The target was a bacterial AAA family ATPase.

Target sequence: MVEDVYMDEKIEKYIIDIIFATREPAEYNLQKLQNLIAYGGSPRASISLAKAARAYAFIRRRGYVIPEDVRAVCHDVLRHRIGLTYEAEAENITSEEIITDILNNVIVP

Starting nanobody, numbered sequentially like the target: QVQLQESGGGLVQAGGSLRLSCAASAALSRNSIMGWYRQAPGKERAAAAAATYDGITVAADSVKGRFTISRDNAKNTVYLQMNSLKPEDTAVYYCAAPVRSGGLDLYWGQGTQVTVSS

Predicted starting complex, target first:
Amino acid sequence: MVEDVYMDEKIEKYIIDIIFATREPAEYNLQKLQNLIAYGGSPRASISLAKAARAYAFIRRRGYVIPEDVRAVCHDVLRHRIGLTYEAEAENITSEEIITDILNNVIVP
Amino acid sequence: QVQLQESGGGLVQAGGSLRLSCAASAALSRNSIMGWYRQAPGKERAAAAAATYDGITVAADSVKGRFTISRDNAKNTVYLQMNSLKPEDTAVYYCAAPVRSGGLDLYWGQGTQVTVSS
């Protein structure tokens, strides 16, 4: 058994929605991010986020993932997997701010 | 049976840095998680940071940006780089790894004391 920490389908969908918001922010009422994100997370980013959320639940001594685990690790996983445009850099907008906006606008299951 | 041995603890002034190491006596599975926990006086043992075999890392909010976990799978070793140390980081730091794939029981090291003075 490779992963002990249970992840419900709703949490899997939540992770996918977060990653998709980095790629198509307009779909999540985040039109302002369209010019700030040069590239969004790949499918590998969703796998990494799921693994990180399971690791966080594990060290919290839980056998299942909750949305708070995903949110707790989201910045660490995504800061290296999304790219910023020149516009974002010129405006001193950080990947952290973009990730925060995404987390505030994707429905939490 | 896996044994974990921590090292690198000690006394350091606030603002300083320490690097903890934890060596496992045998190779762990490719799906293992290794982590650092800490127990301050009078408090419960709490997670500080963990790393998956693949290099995915997690950290508690209280140490994000200051503590960095890394892992050398060839040496079966996990490291905790602690920067910008504060007196509230004073604790015994424990390394942990899973007893078996599929279980939540952990092997624990003996712990290494970290003391941050003002």
């Amino acid at each position: 058994m490779v992963e002990d920490v249970y992840m419900d389908e709703k949490i899997e969908k939540y992770i996918i929605d977060i990653i998709f918001a980095t790629r198509e922010p307009a779909e999540y009422n985040l039109q302002k991010l369209q010019n700030l994100i040069a590239y969004g997370g790949s499918p590998r980013a969703s796998i990494s986020l799921a693994k990180a959320a399971r690791a966080y639940a594990f060290i919290r001594r839980r056998g299942y993932v909750i949305p708070e685990d995903v949110r707790a690790v989201c910045h660490d996983v995504l800061r290296h997997r999304i790219g910023l445009t020149y516009e974002a850099e010129a405006e001193n907008i950080t990947s952290e701010e973009i990730i925060t906006d995404i987390l505030n606008n994707v429905i939490v299951p | 049976q896996v044994q974990l041995q921590e090292s690198g603890g000690g006394l350091v002034q606030a603002g300083g840095s320490l690097r903890l190491s934890c060596a496992a006596s045998a190779a762990l599975s490719r799906n293992s998680i290794m982590g650092w926990y800490r127990q301050a006086p009078g408090k419960e043992r709490a997670a500080a940071a963990a790393a998956t075999y693949d290099g995915i890392t997690v950290a508690a909010d209280s140490v994000k940006g200051r503590f960095t976990i890394s892992r050398d799978n060839a040496k079966n070793t996990v490291y905790l780089q602690m920067n910008s140390l504060k007196p509230e980081d004073t604790a015994v730091y424990y390394c942990a790894a899973p007893v078996r794939s599929g279980g939540l029981d952990l092997y624990w090291g003996q712990g290494t004391q970290v003391t941050v003075s003002s």

All structures and binding outcomes here were predicted by computer, not measured.

## Design 1

With S101L, G103D and L106E in CDR3, predicted binding weakened. Neither this design nor the starting nanobody had a reliable pose, so the comparison was uncertain and no contact could explain it. The starting sequence remained the template.

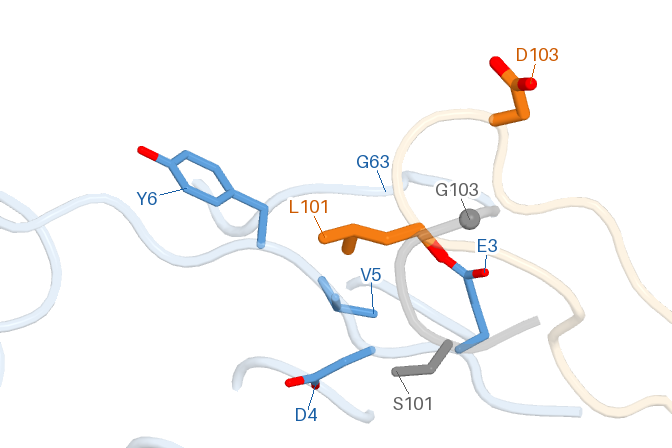
S101L and G103D near target Glu3 to Tyr6 and Gly63, with old side chains gray, new ones orange and the target blue. Dashes in these pictures mark polar contacts in a single prediction; the text follows the consensus of the predictions, so the two can differ.

## Design 2

Next came A59S in CDR2, with A97R, R100P and L104D in CDR3. Predicted verdict: a large gain. A credible pose appeared, with binder Asp104 hydrogen-bonded to the backbone of target Gly63. Ser59 grazed the target's Ile59, Arg97 its Phe58, and Pro100 its Val2 and Asp4. Proline may have stiffened the loop, but no edit could be credited alone. This became the template.

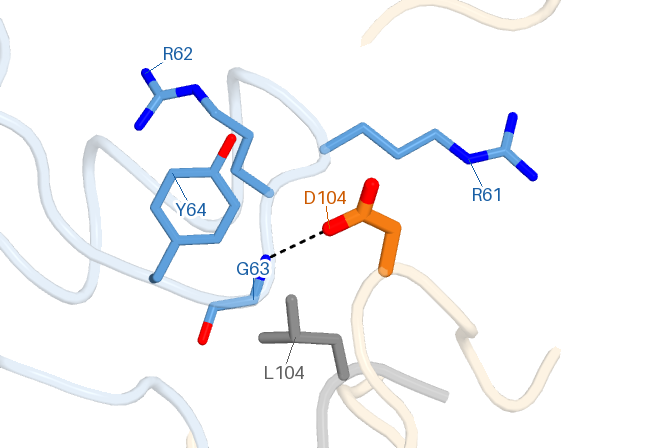
L104D beside target Arg61 to Tyr64.

## Design 3

In a word, the prediction for L106I in CDR3 was better. Like leucine, isoleucine packed against target Phe58 and Arg61, while binder Pro98 gained packing on target Val5. Branching closer to the backbone may have settled the loop without sacrificing hydrophobic contact. This became the template.

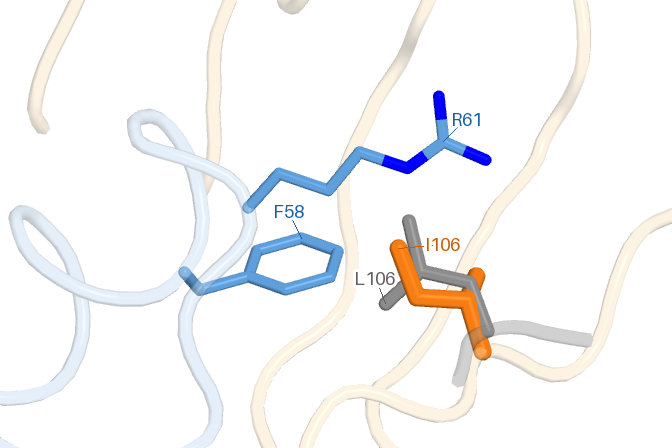
L106I beside target Phe58 and Arg61.

## Design 4

As modelled, S29N and M34S in CDR1, with P100N in CDR3, were a large loss for binding. No dependable pose remained. The original residues had made only light contacts: Ser29 with the target's Met1, Met34 with its Phe58, and Pro100 with its Val2 to Asp4. Altered loop shape was therefore a plausible cause. The edits were dropped.

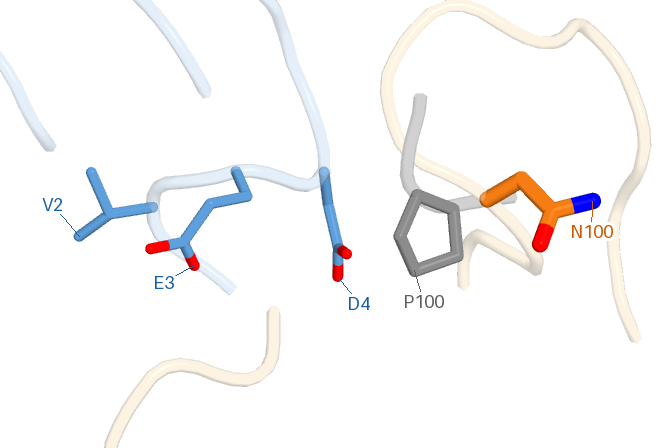
P100N near target Val2, Glu3 and Asp4.

## Design 5

The predicted effect of I56W in CDR2, with A96F and D104K in CDR3, was highly detrimental. The pose became unreliable. Binder Ile56 had packed on the target helix at Ser48, Lys51 and Ala52, and Ala96 had brushed target Phe58, so aromatic rings may have crowded either site. Lysine also could not accept the hydrogen bond Asp104 had made with target Gly63. The template stayed.

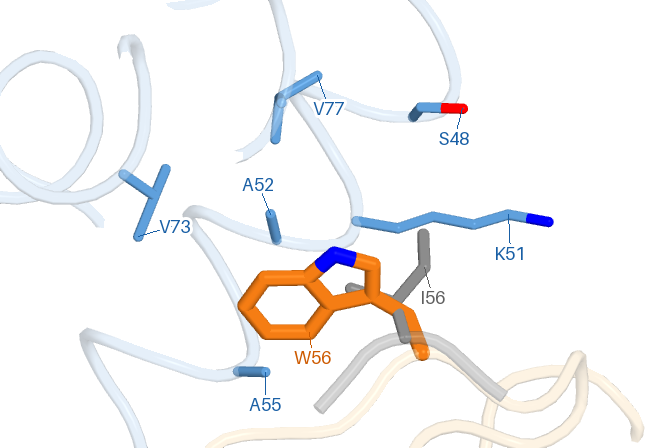
I56W near target Ser48, Lys51 and Ala52.

## Design 6

On this prediction, V58L in CDR2, with A96T and R97S in CDR3, made binding much weaker. No clear pose survived. In the template, Val58 packed on the target's Ala55, Tyr56 and Ile59, Ala96 grazed its Phe58, and Arg97 formed a salt bridge with its Asp4. Serine could not replace that charge, and the two larger residues may have fitted poorly. None was kept.

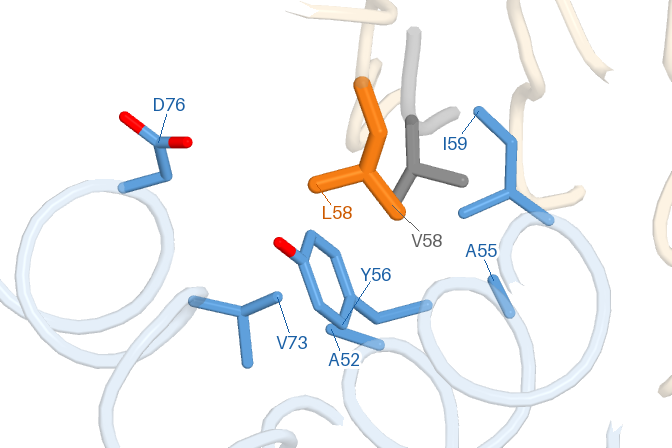
V58L near target Ala55, Tyr56 and Ile59.

## Design 7

With D54Q alone in CDR2, predicted binding weakened sharply. Binder Asp54 had both packed against target Lys51 and formed a salt bridge with it. Glutamine, polar but longer and uncharged, gave no reliable pose, suggesting that the charge pair anchored this loop. Asp54 was retained.

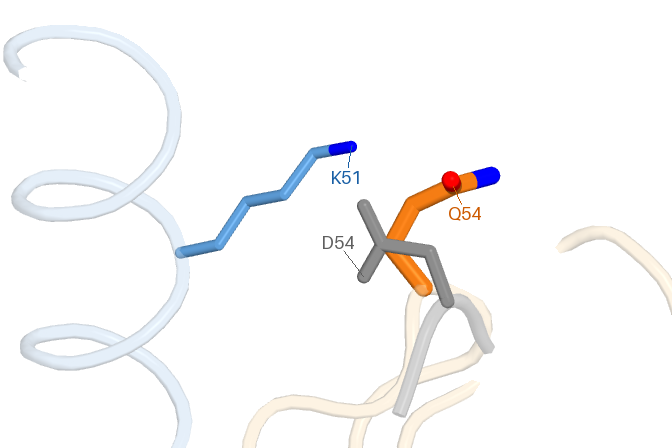
D54Q beside target Lys51.

## Design 8

This design combined S59A in CDR2 with R97A and I106F in CDR3. Predicted verdict: a large loss. Ala59 still grazed the target's Ile59 and Phe106 still packed on its Phe58 and Arg61, but Ala97 only brushed its Phe58 and gave up the salt bridge to its Asp4.

Elsewhere, binder Ile33 and Ala96 gained packing on target Val5 and Phe58 respectively, while binder Val58 lost target Tyr56. The new packing may not have made up for the missing charge pair, though no edit was isolated. The template stayed.

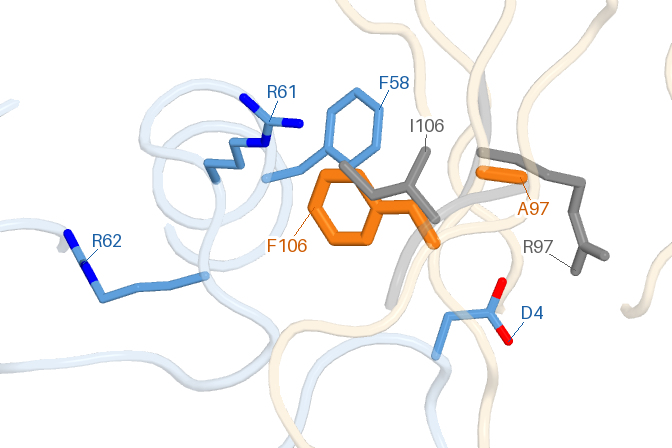
I106F and R97A near target Asp4, Phe58 and Arg61.

## Design 9

The prediction for D54L in CDR2 came down to two words: much worse. Leucine could in principle pack along target Lys51 but could not pair with its charge, and no convincing pose emerged. Like glutamine, it pointed to a need for the carboxylate, and it was discarded.

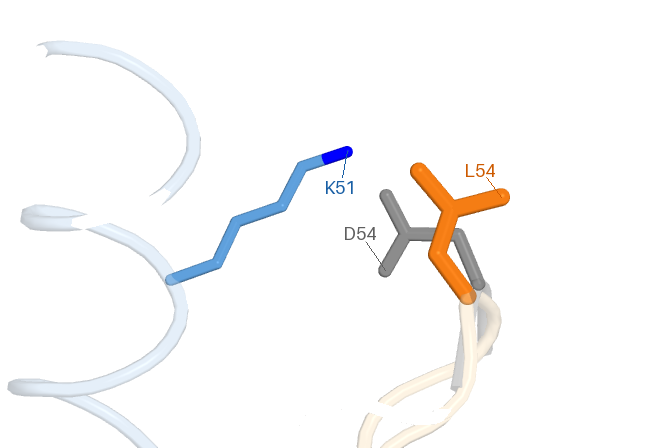
D54L beside target Lys51.

## Design 10

As modelled, D105K in CDR3 was a non-event for binding. Neither side chain made lasting contact with the target, which probably explained why the charge reversal was tolerated. Binder Pro98 lost its packing on target Val5 at no evident cost. The template kept Asp105.

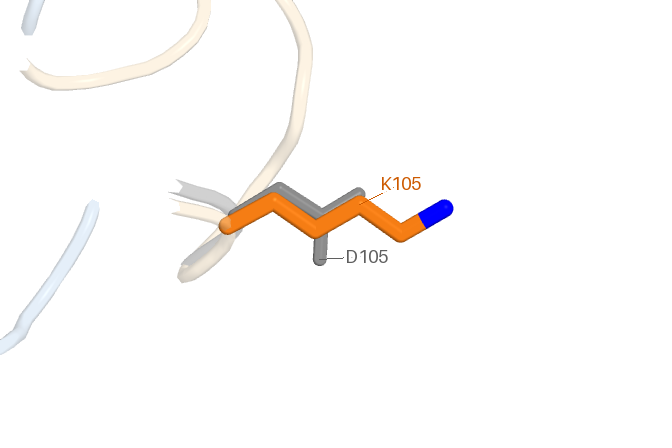
D105K, with no target residue close enough to be drawn.

## Design 11

The computed effect of R30L in CDR1, D54N in CDR2 and A96S in CDR3 was strongly detrimental. The pose was no longer trustworthy. Binder Arg30 had made no persistent contact, and Ala96 only a light one with target Phe58. Asparagine kept aspartate's shape but not its charge, so losing the salt bridge to target Lys51 was again the likely, though not isolated, cause. All three were dropped.

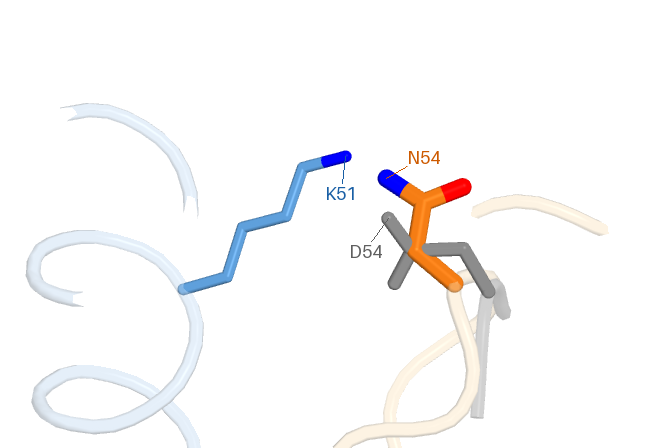
D54N beside target Lys51.

## Design 12

On this prediction, S29K and S32R in CDR1, with S101G in CDR3, made binding stronger. Where Ser32 had only grazed target Asp4, Arg32 formed a salt bridge with it and hydrogen-bonded to the backbone of target Val2. A long, positive side chain seemed well suited to this acidic N-terminal stretch.

Lys29 gave up serine's light touch on target Met1, and Gly101 brushed target Glu3 as well as Val2. Binder Asn31 and Pro98 lost packing on target Glu3 and Val5 respectively. All three edits entered the template.

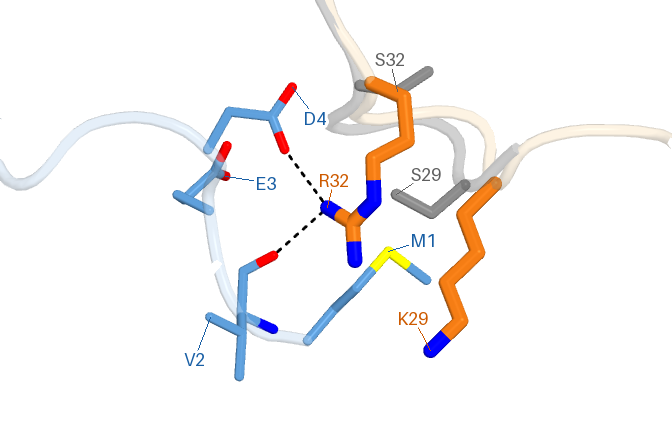
S32R and S29K near target Met1 to Asp4.

## Design 13

With A96K at the base of CDR3, predicted binding fell steeply. Alanine had sat lightly against target Phe58, whereas lysine left no reliable pose. Phenylalanine, threonine and serine had also fared badly here, though alongside other edits, suggesting room for only a small, nonpolar residue. Ala96 stayed.

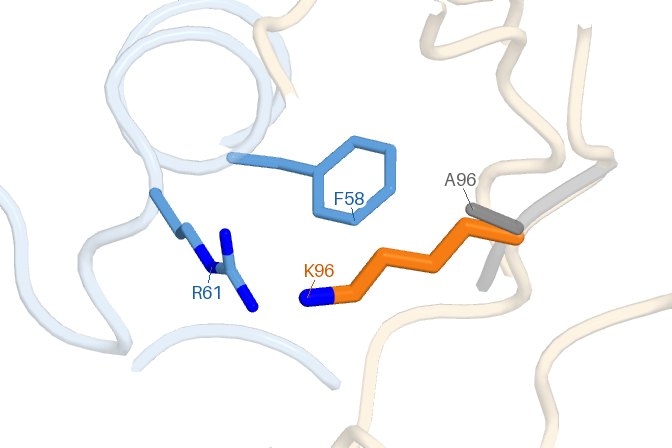
A96K near target Phe58 and Arg61.

## Design 14

The edits were I33V in CDR1, I56V in CDR2 and G101V in CDR3. Predicted verdict: a large loss. No firm pose remained. Binder Ile33 had packed on target Arg54 and Phe58, with its backbone hydrogen-bonded to target Asp4, while Ile56 had covered target Ser48, Lys51 and Ala52. Shortening both may have loosened the packing, and valine may have hindered the loop where Gly101 had brushed target Val2 and Glu3. The template stayed.

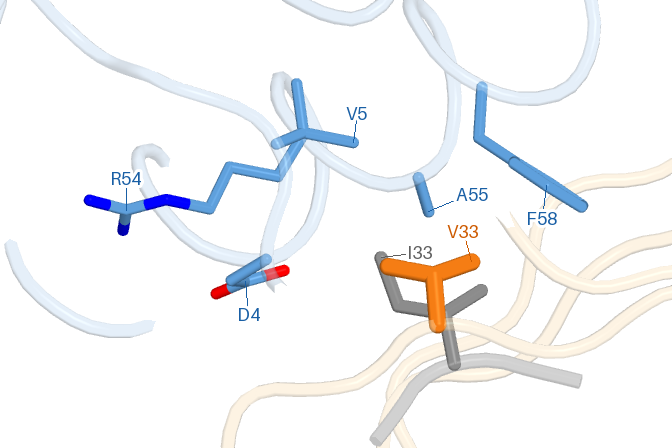
I33V near target Asp4, Arg54 and Phe58.

## Design 15

For S59N in CDR2, with P98G and V99T in CDR3, the prediction was much worse. The pose became uncertain. Binder Pro98 had packed on the target's Asp4 and Phe58, whereas Ser59 and Val99 had merely grazed its Ile59 and Asp4 respectively. Glycine removed both a packing surface and a backbone restraint, making it the leading suspect. None was kept.

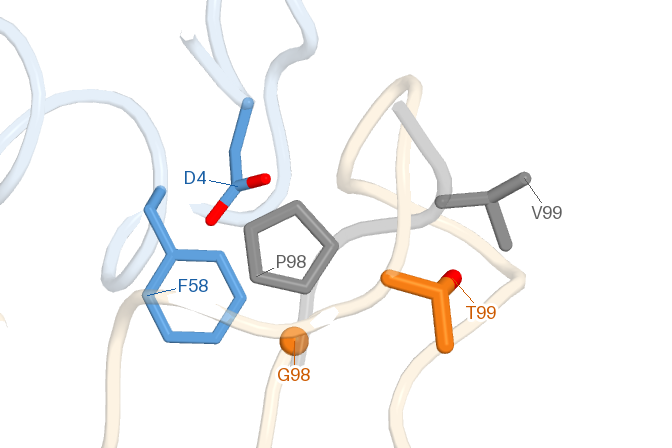
P98G and V99T near target Asp4 and Phe58.

## Design 16

As modelled, P100I in CDR3 was a large loss for binding. Isoleucine still brushed target Val2 and Asp4 but no longer Glu3, and binder Asn31 lost its packing on target Met1. These small changes hardly explained the drop. Proline may instead have mattered for loop shape, consistent with the design containing P100N. Pro100 stayed.

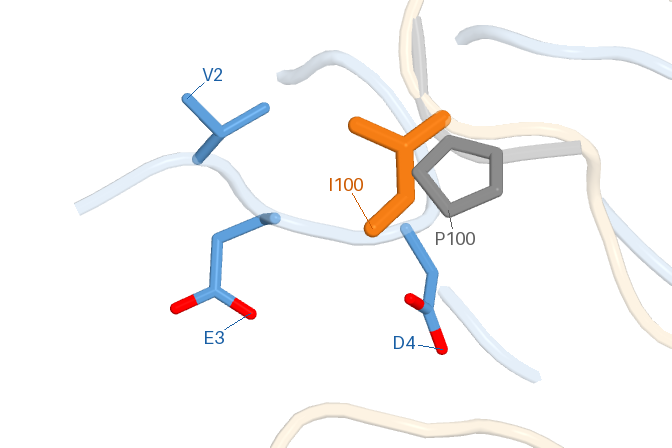
P100I near target Val2, Glu3 and Asp4.

## Design 17

The predicted effect of R32L in CDR1 was detrimental. Leucine only grazed target Asp4, forfeiting both the salt bridge and the hydrogen bond to target Val2. Binder Asn31 also lost its own bond to the Val2 backbone. This supported a role for arginine's charged, hydrogen-bonding tip in the earlier gain, and Arg32 was retained.

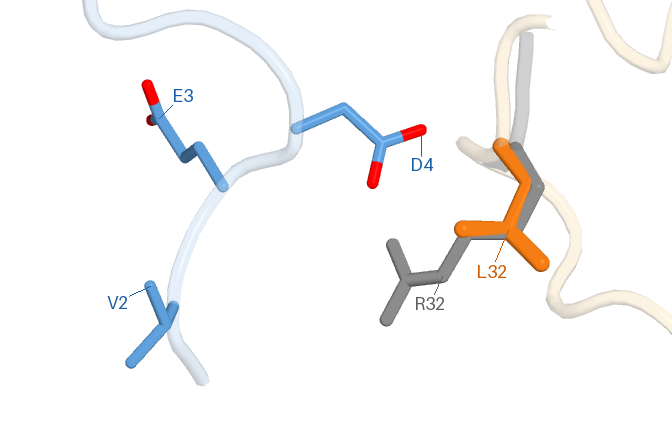
R32L near target Val2, Glu3 and Asp4.

## The final design

Design 12 was the best overall, with a confidently modelled interface and far better predicted binding than the start. It carried S29K, S32R, A59S, A97R, R100P, S101G, L104D and L106I.

Final sequence: QVQLQESGGGLVQAGGSLRLSCAASAALKRNRIMGWYRQAPGKERAAAAAATYDGITVSADSVKGRFTISRDNAKNTVYLQMNSLKPEDTAVYYCARPVPGGGDDIYWGQGTQVTVSS

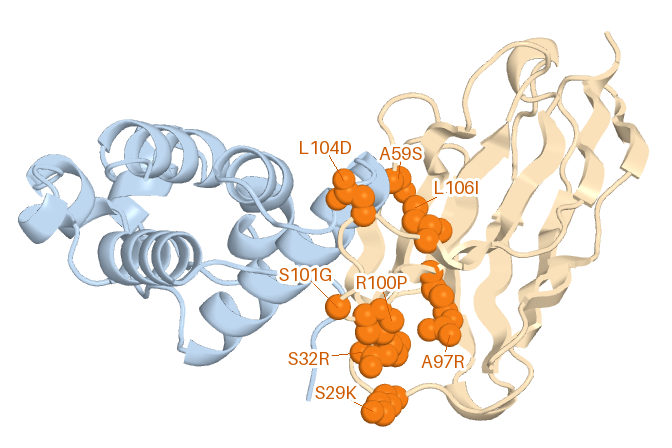
The final complex, with the target pale blue, the binder pale orange and side chains that differ from the start as orange spheres.

## What the predictions favor

The predictions favored a hydrophobic core with a charge pair on either side. Target Phe58 was the hub, packed by binder Tyr37, Ala50, Ile33, Pro98 and Ile106. Along the same target helix, binder Ile56 and Val58 supplied aliphatic packing and Ala47 met Ile59. Target Arg61 lay against binder Tyr37, Ile106 and Trp108.

The best-supported charge preferences were aspartate at binder position 54, facing target Lys51, and arginine at 32, facing target Asp4. Hydrogen bonds to the target backbone completed the interface: Asn31 and Arg32 to Val2, Tyr37 to Phe58 and Arg61, and Asp104 to Gly63.

In CDR3, the predictions favored alanine at 96, proline at 100 and isoleucine over leucine at 106, while 105 tolerated either charge. They argued against neutralizing Asp54 or Arg32, enlarging Ala96 or replacing Pro100. Changes at binder positions 33, 56, 58, 97, 98 and 104 of the posed designs also accompanied large predicted losses, but only in combination, so their individual requirements remained unresolved.